User: The target is a molybdopterin-binding protein from Eggerthellaceae, possibly a single domain of it: MIPQVVCEAGHPVLLKGYAIDVGHAVSAVQFSLDDGRNWTTYPTENTDDERRVNWSFVFTPPQAGVFELKVRSVNDEGRCSPQVDTVYISAS
The starting nanobody is: QLQLVESGGGLVQAGGSMRLSCAASGSISGYLMGWHRQAPGKQRELVAAIRGEYAAYDDSVKGRFTISRDNTKNTVYLQMNSLKVEDTAVYYCARLRHGPDGKPYWGQGTQVTVSS

Modelled complex:
Amino acid sequence: MIPQVVCEAGHPVLLKGYAIDVGHAVSAVQFSLDDGRNWTTYPTENTDDERRVNWSFVFTPPQAGVFELKVRSVNDEGRCSPQVDTVYISAS
Amino acid sequence: QLQLVESGGGLVQAGGSMRLSCAASGSISGYLMGWHRQAPGKQRELVAAIRGEYAAYDDSVKGRFTISRDNTKNTVYLQMNSLKVEDTAVYYCARLRHGPDGKPYWGQGTQVTVSS
Repeated sequence: MIPQVVCEAGHPVLLKGYAIDVGHAVSAVQFSLDDGRNWTTYPTENTDDERRVNWSFVFTPPQAGVFELKVRSVNDEGRCSPQVDTVYISAS
Repeated sequence: QLQLVESGGGLVQAGGSMRLSCAASGSISGYLMGWHRQAPGKQRELVAAIRGEYAAYDDSVKGRFTISRDNTKNTVYLQMNSLKVEDTAVYYCARLRHGPDGKPYWGQGTQVTVSS
């Protein structure tokens, strides 16, 4: 979990983390900027059920404020992770 | 169909410098552009991205690498200074999307090897 990122509005920031689903390969990572209402899927190339998948996300805050990036994984059986990680971004 | 061609890789001594270039077949103006790298046995990772005049860097390269662009030549650069053995990787240029819904356009990659 990455608890907080500080940046400037209009400037890109690089966010990083990882996902693992022990016993299953992670086949995608999903991201939401709207509190889980809509998810965008980044398929992964991970076919190894013991290896974590590193993800990255480039975010350019449109204005000053606090933003939340929600992240979850999808495994090789199509199941979403029950845990959703949150990256907090504070833009000035 | 956008094509990206990387060049400038090769063998360099630790502590040295190298500049990579990425020529695009079309306009890169207004797009988020980036450099990824993939070391042997590791997953491909984004190391630098640029949009307009503003850049973001992975912590492992911050202060050593500089991404830049020349929109009139449709070219993206990666200046790599103070190179370390752990920087050894195939470096890929990419056109990225802000946020989650991008499948980047990838180049073929250029090998960078840093020897001690």
Where do they meet?

Expert: Mostly along the target's strands and nearby loops. Binder Leu32 in CDR1 touches target Val58, while CDR2 covers target His11, Pro12 and Val13. In the binder's framework, Gln43 hydrogen-bonds to the target backbone at Arg52 and Asn54, and Leu46 lies against target Leu14. Binder Glu45 and Asp58 form salt bridges with target Lys16. CDR3 reaches target Phe31, Thr40, Tyr42, Phe57 and Val58. All structures and outcomes here are computed, not measured.

User: What does p.Tyr54Asn do to the binder?

Expert: Predicted binding is weaker than for the parent, meaning the best design so far. Tyr54 in CDR2 rests against target His11 and Pro12, whereas the Asn candidate cannot be placed reliably. A small amide probably cannot replace the ring's broad surface.

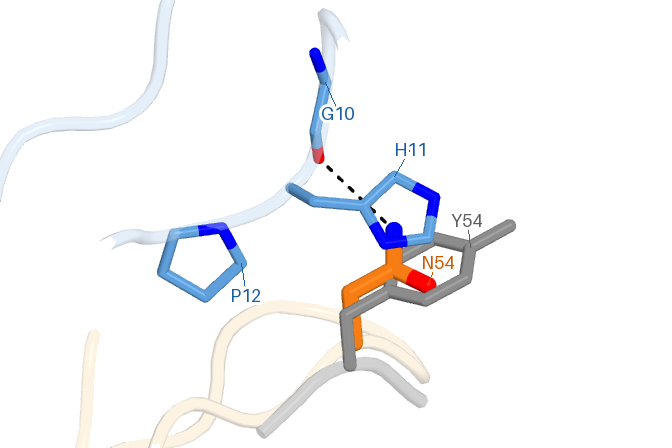
The p.Tyr54Asn site, with the old side chain gray, the new one orange, and target Gly10, His11 and Pro12 blue. Only one of the repeated predictions is pictured each time, with dashes for its possible hydrogen bonds; the text goes by what most predictions agree on, which may be fewer bonds.

User: And p.Pro100Leu, in CDR3?

Expert: It ranks higher and becomes the parent. Pro100 contacts target Phe31, Thr40, Tyr42 and Phe57, with a backbone hydrogen bond to Tyr42, while Leu only grazes Thr40. These contacts do not explain the gain.

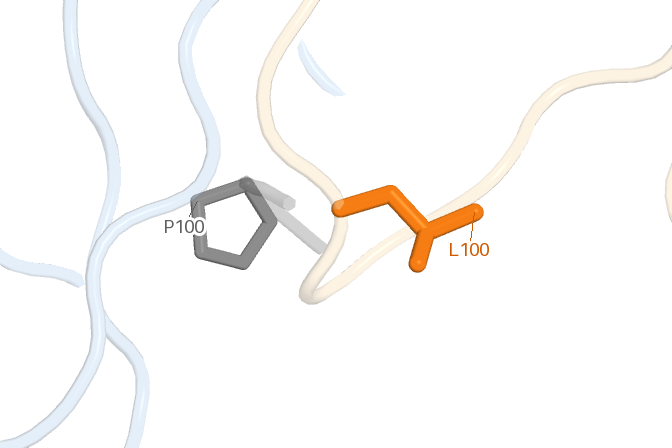
The p.Pro100Leu site, with the old binder overlaid on the new pose.

User: How does p.Ala56Tyr fare?

Expert: The predicted effect is strongly negative. Ala56 in CDR2 sits against target Pro12 and Val13, and with Tyr no dependable arrangement emerges. The ring may be too large for that space.

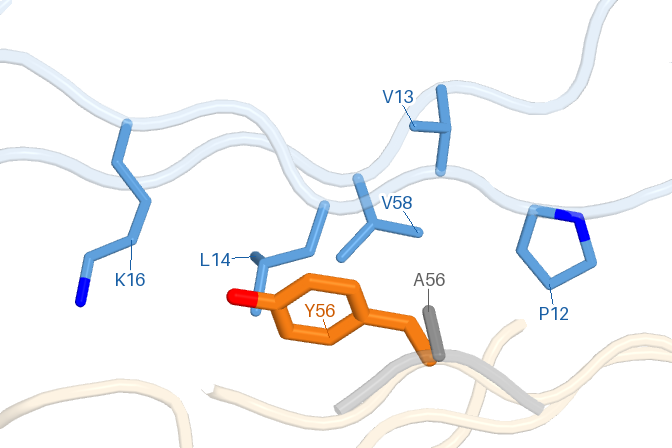
The p.Ala56Tyr candidate overlaid on the parent's pose, with target Pro12, Val13, Leu14, Lys16 and Val58.

User: What about p.His98Asp?

Expert: Predicted binding is much stronger, and Asp98 joins Leu100 in the parent. His98 in CDR3 has no stable target contact. Asp lies against target Phe59 and Thr60 and hydrogen-bonds to the backbone and side chain of Thr60, whose donors plausibly suit a short carboxylate. Binder Gly99 also gains a backbone hydrogen bond to target Tyr42, and binder Arg51 replaces Tyr54 against target Pro12.

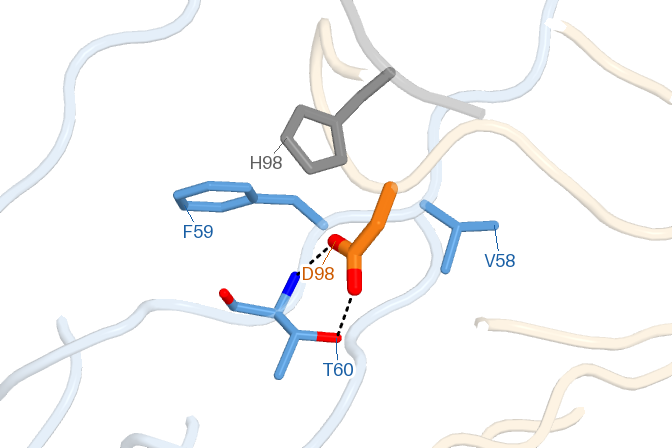
The p.His98Asp site near target Val58, Phe59 and Thr60, with the old binder overlaid on the new pose.

User: What happens with p.Leu100Phe?

Expert: It is predicted to impair binding. In the current parent, Leu100 nestles among target Phe31, Leu33, Thr40 and Phe57. Phe keeps only Phe31, and binder Asp98 loses its packing against target Thr60 and its bond to that backbone. This largely hydrophobic patch seems to fit leucine better than a rigid ring.

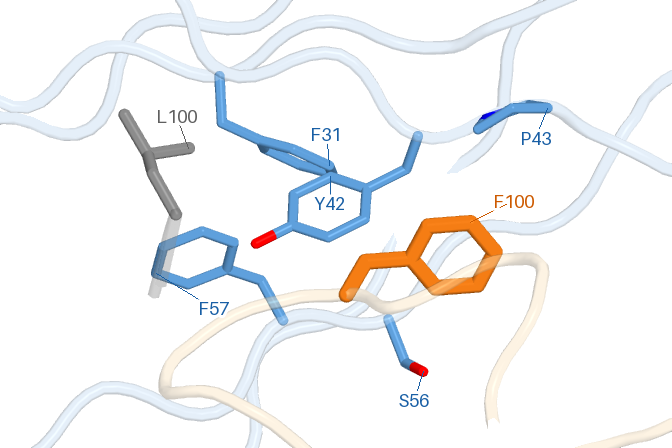
The p.Leu100Phe site near target Phe31, Tyr42 and Phe57, with the old binder overlaid on the new pose.

User: And p.Glu53Gly?

Expert: The predicted effect is neutral, so the parent stays. Neither residue at this CDR2 position makes lasting contact with the target, which may be why removing the charge matters little.

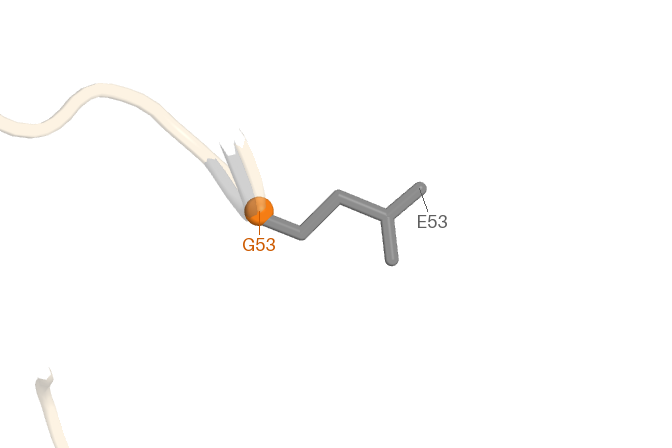
The p.Glu53Gly site, with no target residue near enough to show.

User: How about p.Ala49Met?

Expert: It ranks far lower. Ala49 in CDR2 touches target Val58, and Met additionally reaches Pro12, Val13 and Leu14. However, hydrogen bonds from binder Gln43 to target Arg52 and from binder Leu46 to target Lys16 disappear. The longer side chain may wedge the framework away.

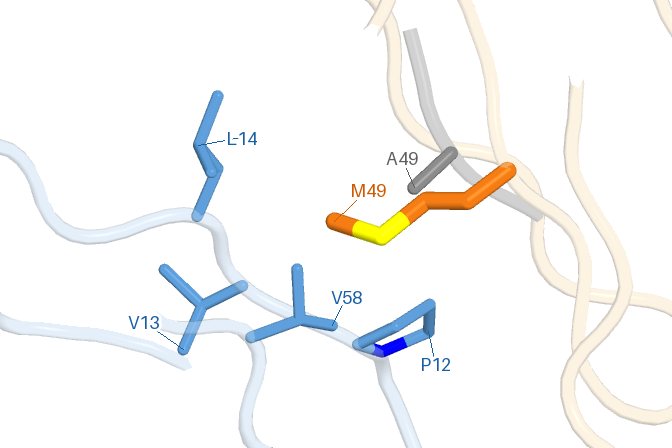
The p.Ala49Met mutation beside target Pro12, Val13, Leu14 and Val58.

User: What does p.Arg51Gln do?

Expert: Predicted binding is about the same, and the parent keeps Arg. Both side chains touch target Pro12 from CDR2. Gln also reaches target Thr60 without evident benefit, and the positive charge appears dispensable.

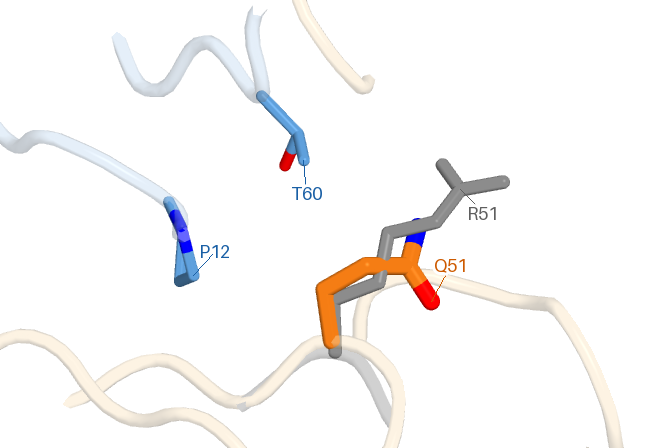
The p.Arg51Gln mutation beside target Pro12 and Thr60.

User: And p.Arg51Tyr?

Expert: This candidate ranks lower. Tyr keeps target Pro12 and adds Thr60, just as Gln does, and binder Tyr54 regains Pro12. The contacts leave the drop unexplained, though a stiff ring may fit less easily.

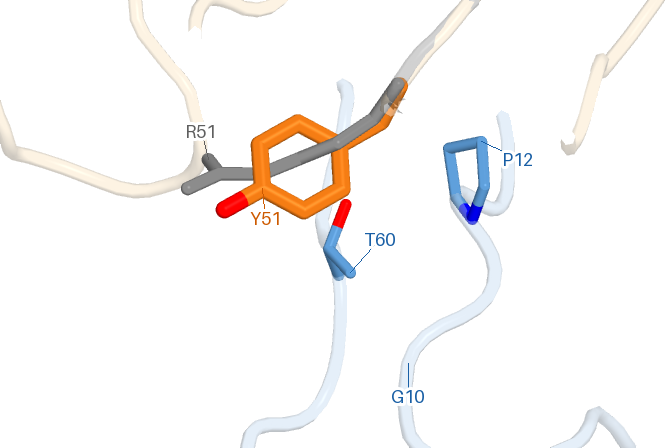
The p.Arg51Tyr mutation beside target Gly10, Pro12 and Thr60.

User: What about p.Arg51Ile?

Expert: It ranks about level with the parent, which stays. Ile preserves the contact with target Pro12, suggesting that an aliphatic surface suffices there. Target Lys16 loses its hydrogen bond with binder Leu46 and its packing with binder Asp58, at no clear cost.

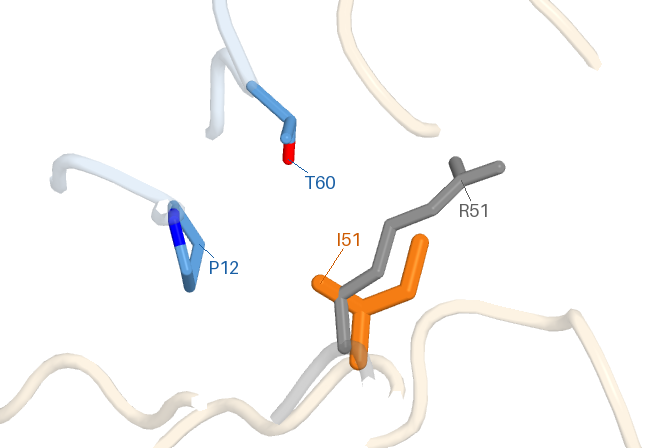
The p.Arg51Ile mutation beside target Pro12 and Thr60.

User: How does p.Tyr54His compare?

Expert: Predicted binding is essentially unchanged, and Tyr is retained. His leans on target His11 as Tyr does. Together with the Asn result in the starting design, this suggests that an aromatic ring is the useful feature.

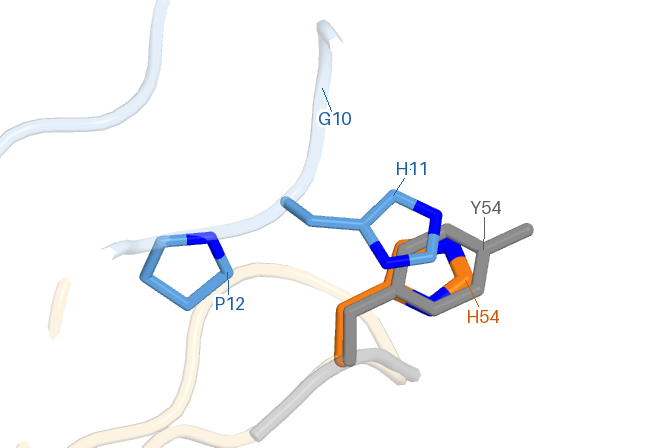
The p.Tyr54His mutation beside target Gly10, His11 and Pro12.

User: And p.Leu32Ile, in CDR1?

Expert: The predicted effect is negative. Both isomers touch target Val58, but binder Arg97 and Gly99 lose their contacts with target Tyr42. The side chain of target Thr60 also hydrogen-bonds to binder Arg51 instead of Asp98. Branching nearer the backbone may disturb how CDR3 sits.

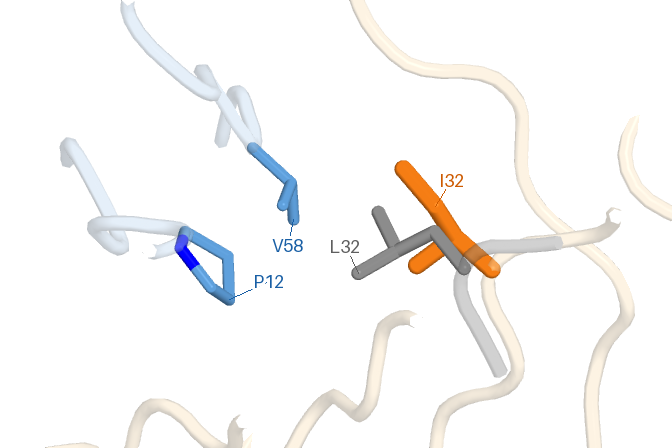
The p.Leu32Ile mutation beside target Pro12 and Val58.

User: What happens with p.Gly99Phe?

Expert: Predicted binding is weaker. Gly99 uses its backbone to hydrogen-bond with target Tyr42 and the backbone of Val58. Phe trades those bonds for contacts with target Phe31, Ser32, Leu33, Phe57 and Leu69, and binder Asp98 loses its bond to the target backbone at Thr60. The added hydrophobic contact apparently does not compensate.

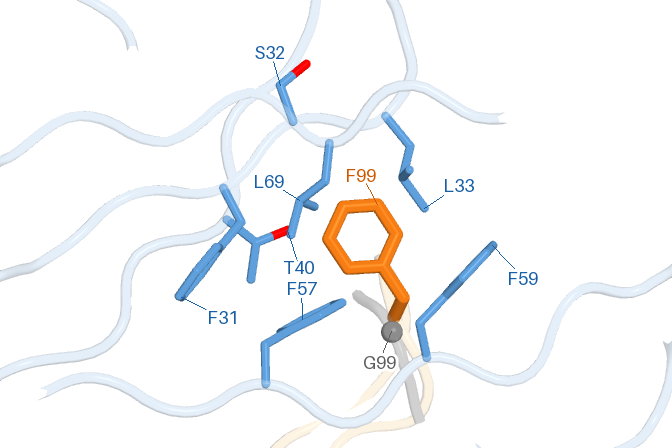
The p.Gly99Phe mutation among target Phe31, Ser32, Leu33, Phe57 and Leu69.

User: How about p.Asp98Val?

Expert: It is predicted to impair binding greatly. Val cannot accept the hydrogen bonds that Asp receives from target Thr60, and it holds no persistent target contact. Binder Gly99 also loses its bonds to target Tyr42 and Val58, so Asp98 probably anchors this stretch of CDR3.

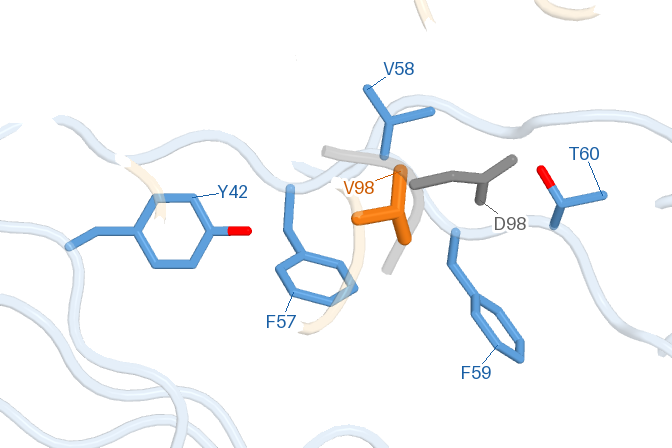
The p.Asp98Val mutation near target Tyr42, Val58, Phe59 and Thr60.

User: And p.Gly99Tyr?

Expert: It ranks lower. Tyr gives up glycine's backbone bonds, lies against target Phe59 and Thr60, and hydrogen-bonds to the Thr60 backbone. Binder Asp98 loses its own bonds to that residue, so the neighbors seem to compete for it.

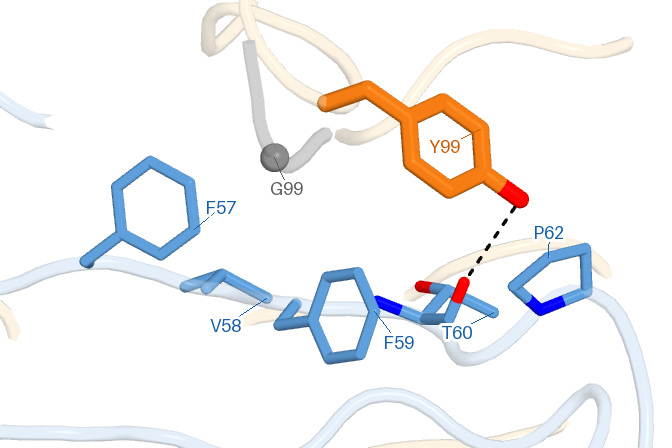
The p.Gly99Tyr mutation near target Val58, Phe59 and Thr60.

User: What does p.Ala56Trp do?

Expert: Its predicted effect is negative. Trp keeps target Pro12 but exchanges Val13 for Leu14, while binder Gln43 and Leu46 lose their hydrogen bonds to the target. As with Tyr here, bulk is the likely problem.

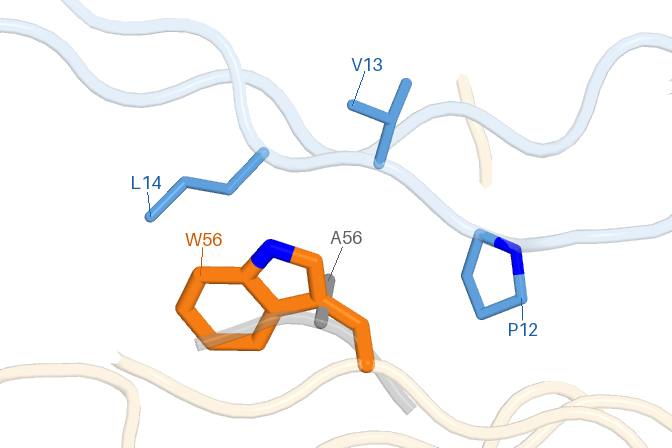
The p.Ala56Trp mutation beside target Pro12, Val13 and Leu14.

User: How does p.Gly99Ile fare?

Expert: Predicted binding is far weaker. The bonds to target Tyr42 and Val58 vanish, and Ile merely brushes target Thr40. Contacts with target Pro12 and Lys16 are lost elsewhere too. Every replacement tried at Gly99 breaks its backbone bonds, suggesting that the loop needs glycine's small size or flexibility.

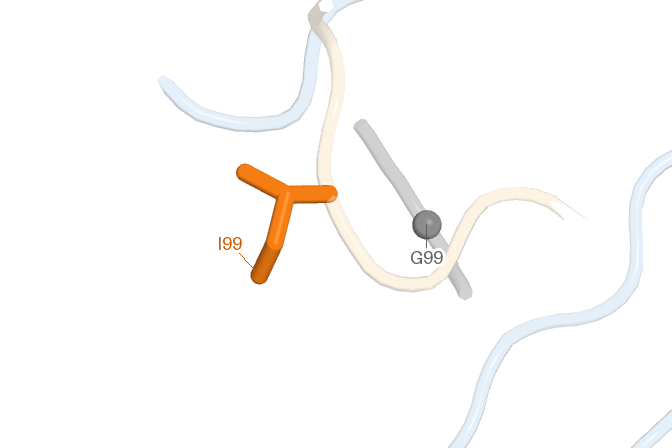
The p.Gly99Ile site, with the old binder overlaid on the new pose.

User: What about p.Leu32Arg?

Expert: This candidate ranks much lower. Leu32 rests against target Val58, while the Arg version has no trustworthy placement. A long, charged side chain is probably a poor match for that nonpolar spot.

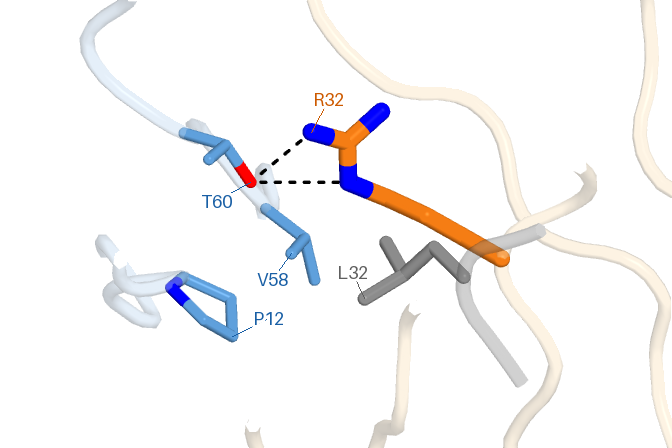
The p.Leu32Arg mutation near target Pro12, Val58 and Thr60.

User: And p.Ala56Asp?

Expert: The predicted effect is neutral, so Ala stays. Asp leaves target Pro12, keeps Val13 and touches Leu14, hydrogen-bonding to its backbone. Binder Leu46 also gains contact with target Ser56. Position 56 seems to tolerate a compact charged residue better than a large ring.

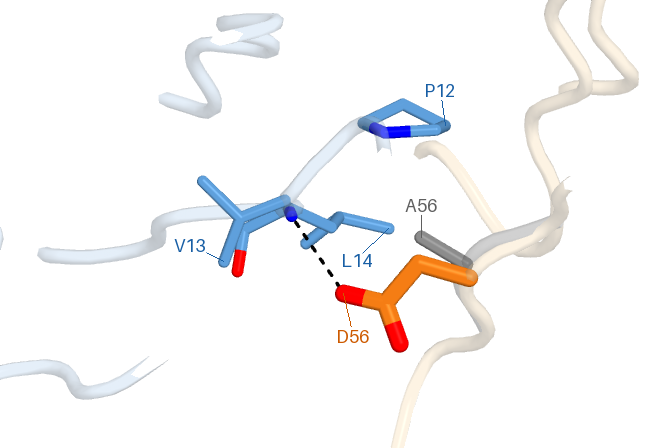
The p.Ala56Asp mutation beside target Pro12, Val13 and Leu14.

User: Which design is best overall?

Expert: The candidate carrying p.His98Asp + p.Pro100Leu, which ranks far higher than the start and has a confidently predicted interface.
Its sequence is: QLQLVESGGGLVQAGGSMRLSCAASGSISGYLMGWHRQAPGKQRELVAAIRGEYAAYDDSVKGRFTISRDNTKNTVYLQMNSLKVEDTAVYYCARLRDGLDGKPYWGQGTQVTVSS

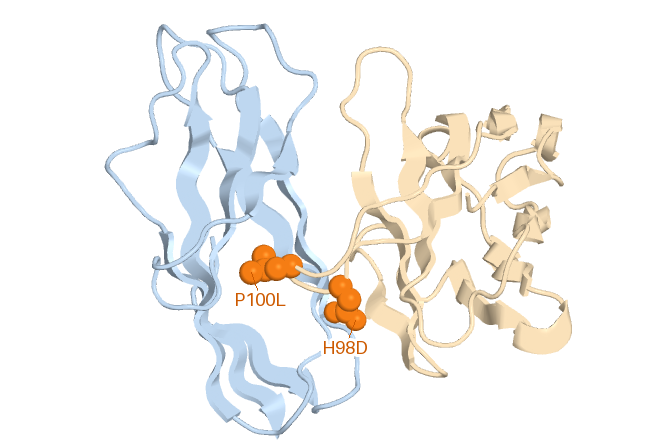
The whole complex, with the target pale blue, the binder pale orange, and the side chains changed by p.His98Asp + p.Pro100Leu as orange spheres.

User: What does this target want from a binder?

Expert: In CDR3, the predictions favor Asp98 for hydrogen bonds to target Thr60, Gly99 for backbone bonds to target Tyr42 and Val58, and an aliphatic Leu100 against target Phe31, Leu33 and Phe57.

Elsewhere on the binder, they favor Leu32 and a small Ala49 against target Val58, a ring such as Tyr or His at 54 beside target His11, and compact Ala or Asp at 56 beside target Val13. Position 51 accepts Arg, Gln or Ile against target Pro12, and 53 accepts Glu or Gly. Binder Gln43, Leu46 and Asp58 add contacts around target Asn54, Leu14 and Lys16, though no mutation tests them.

The predictions disfavor bulk at binder positions 49 and 56, Ile or Arg at 32, Tyr at 51, Asn at 54, Val at 98, large side chains at 99, and Phe or Pro at 100. Extra contact is not expected to help when it displaces the hydrogen bonds of CDR3 or the framework.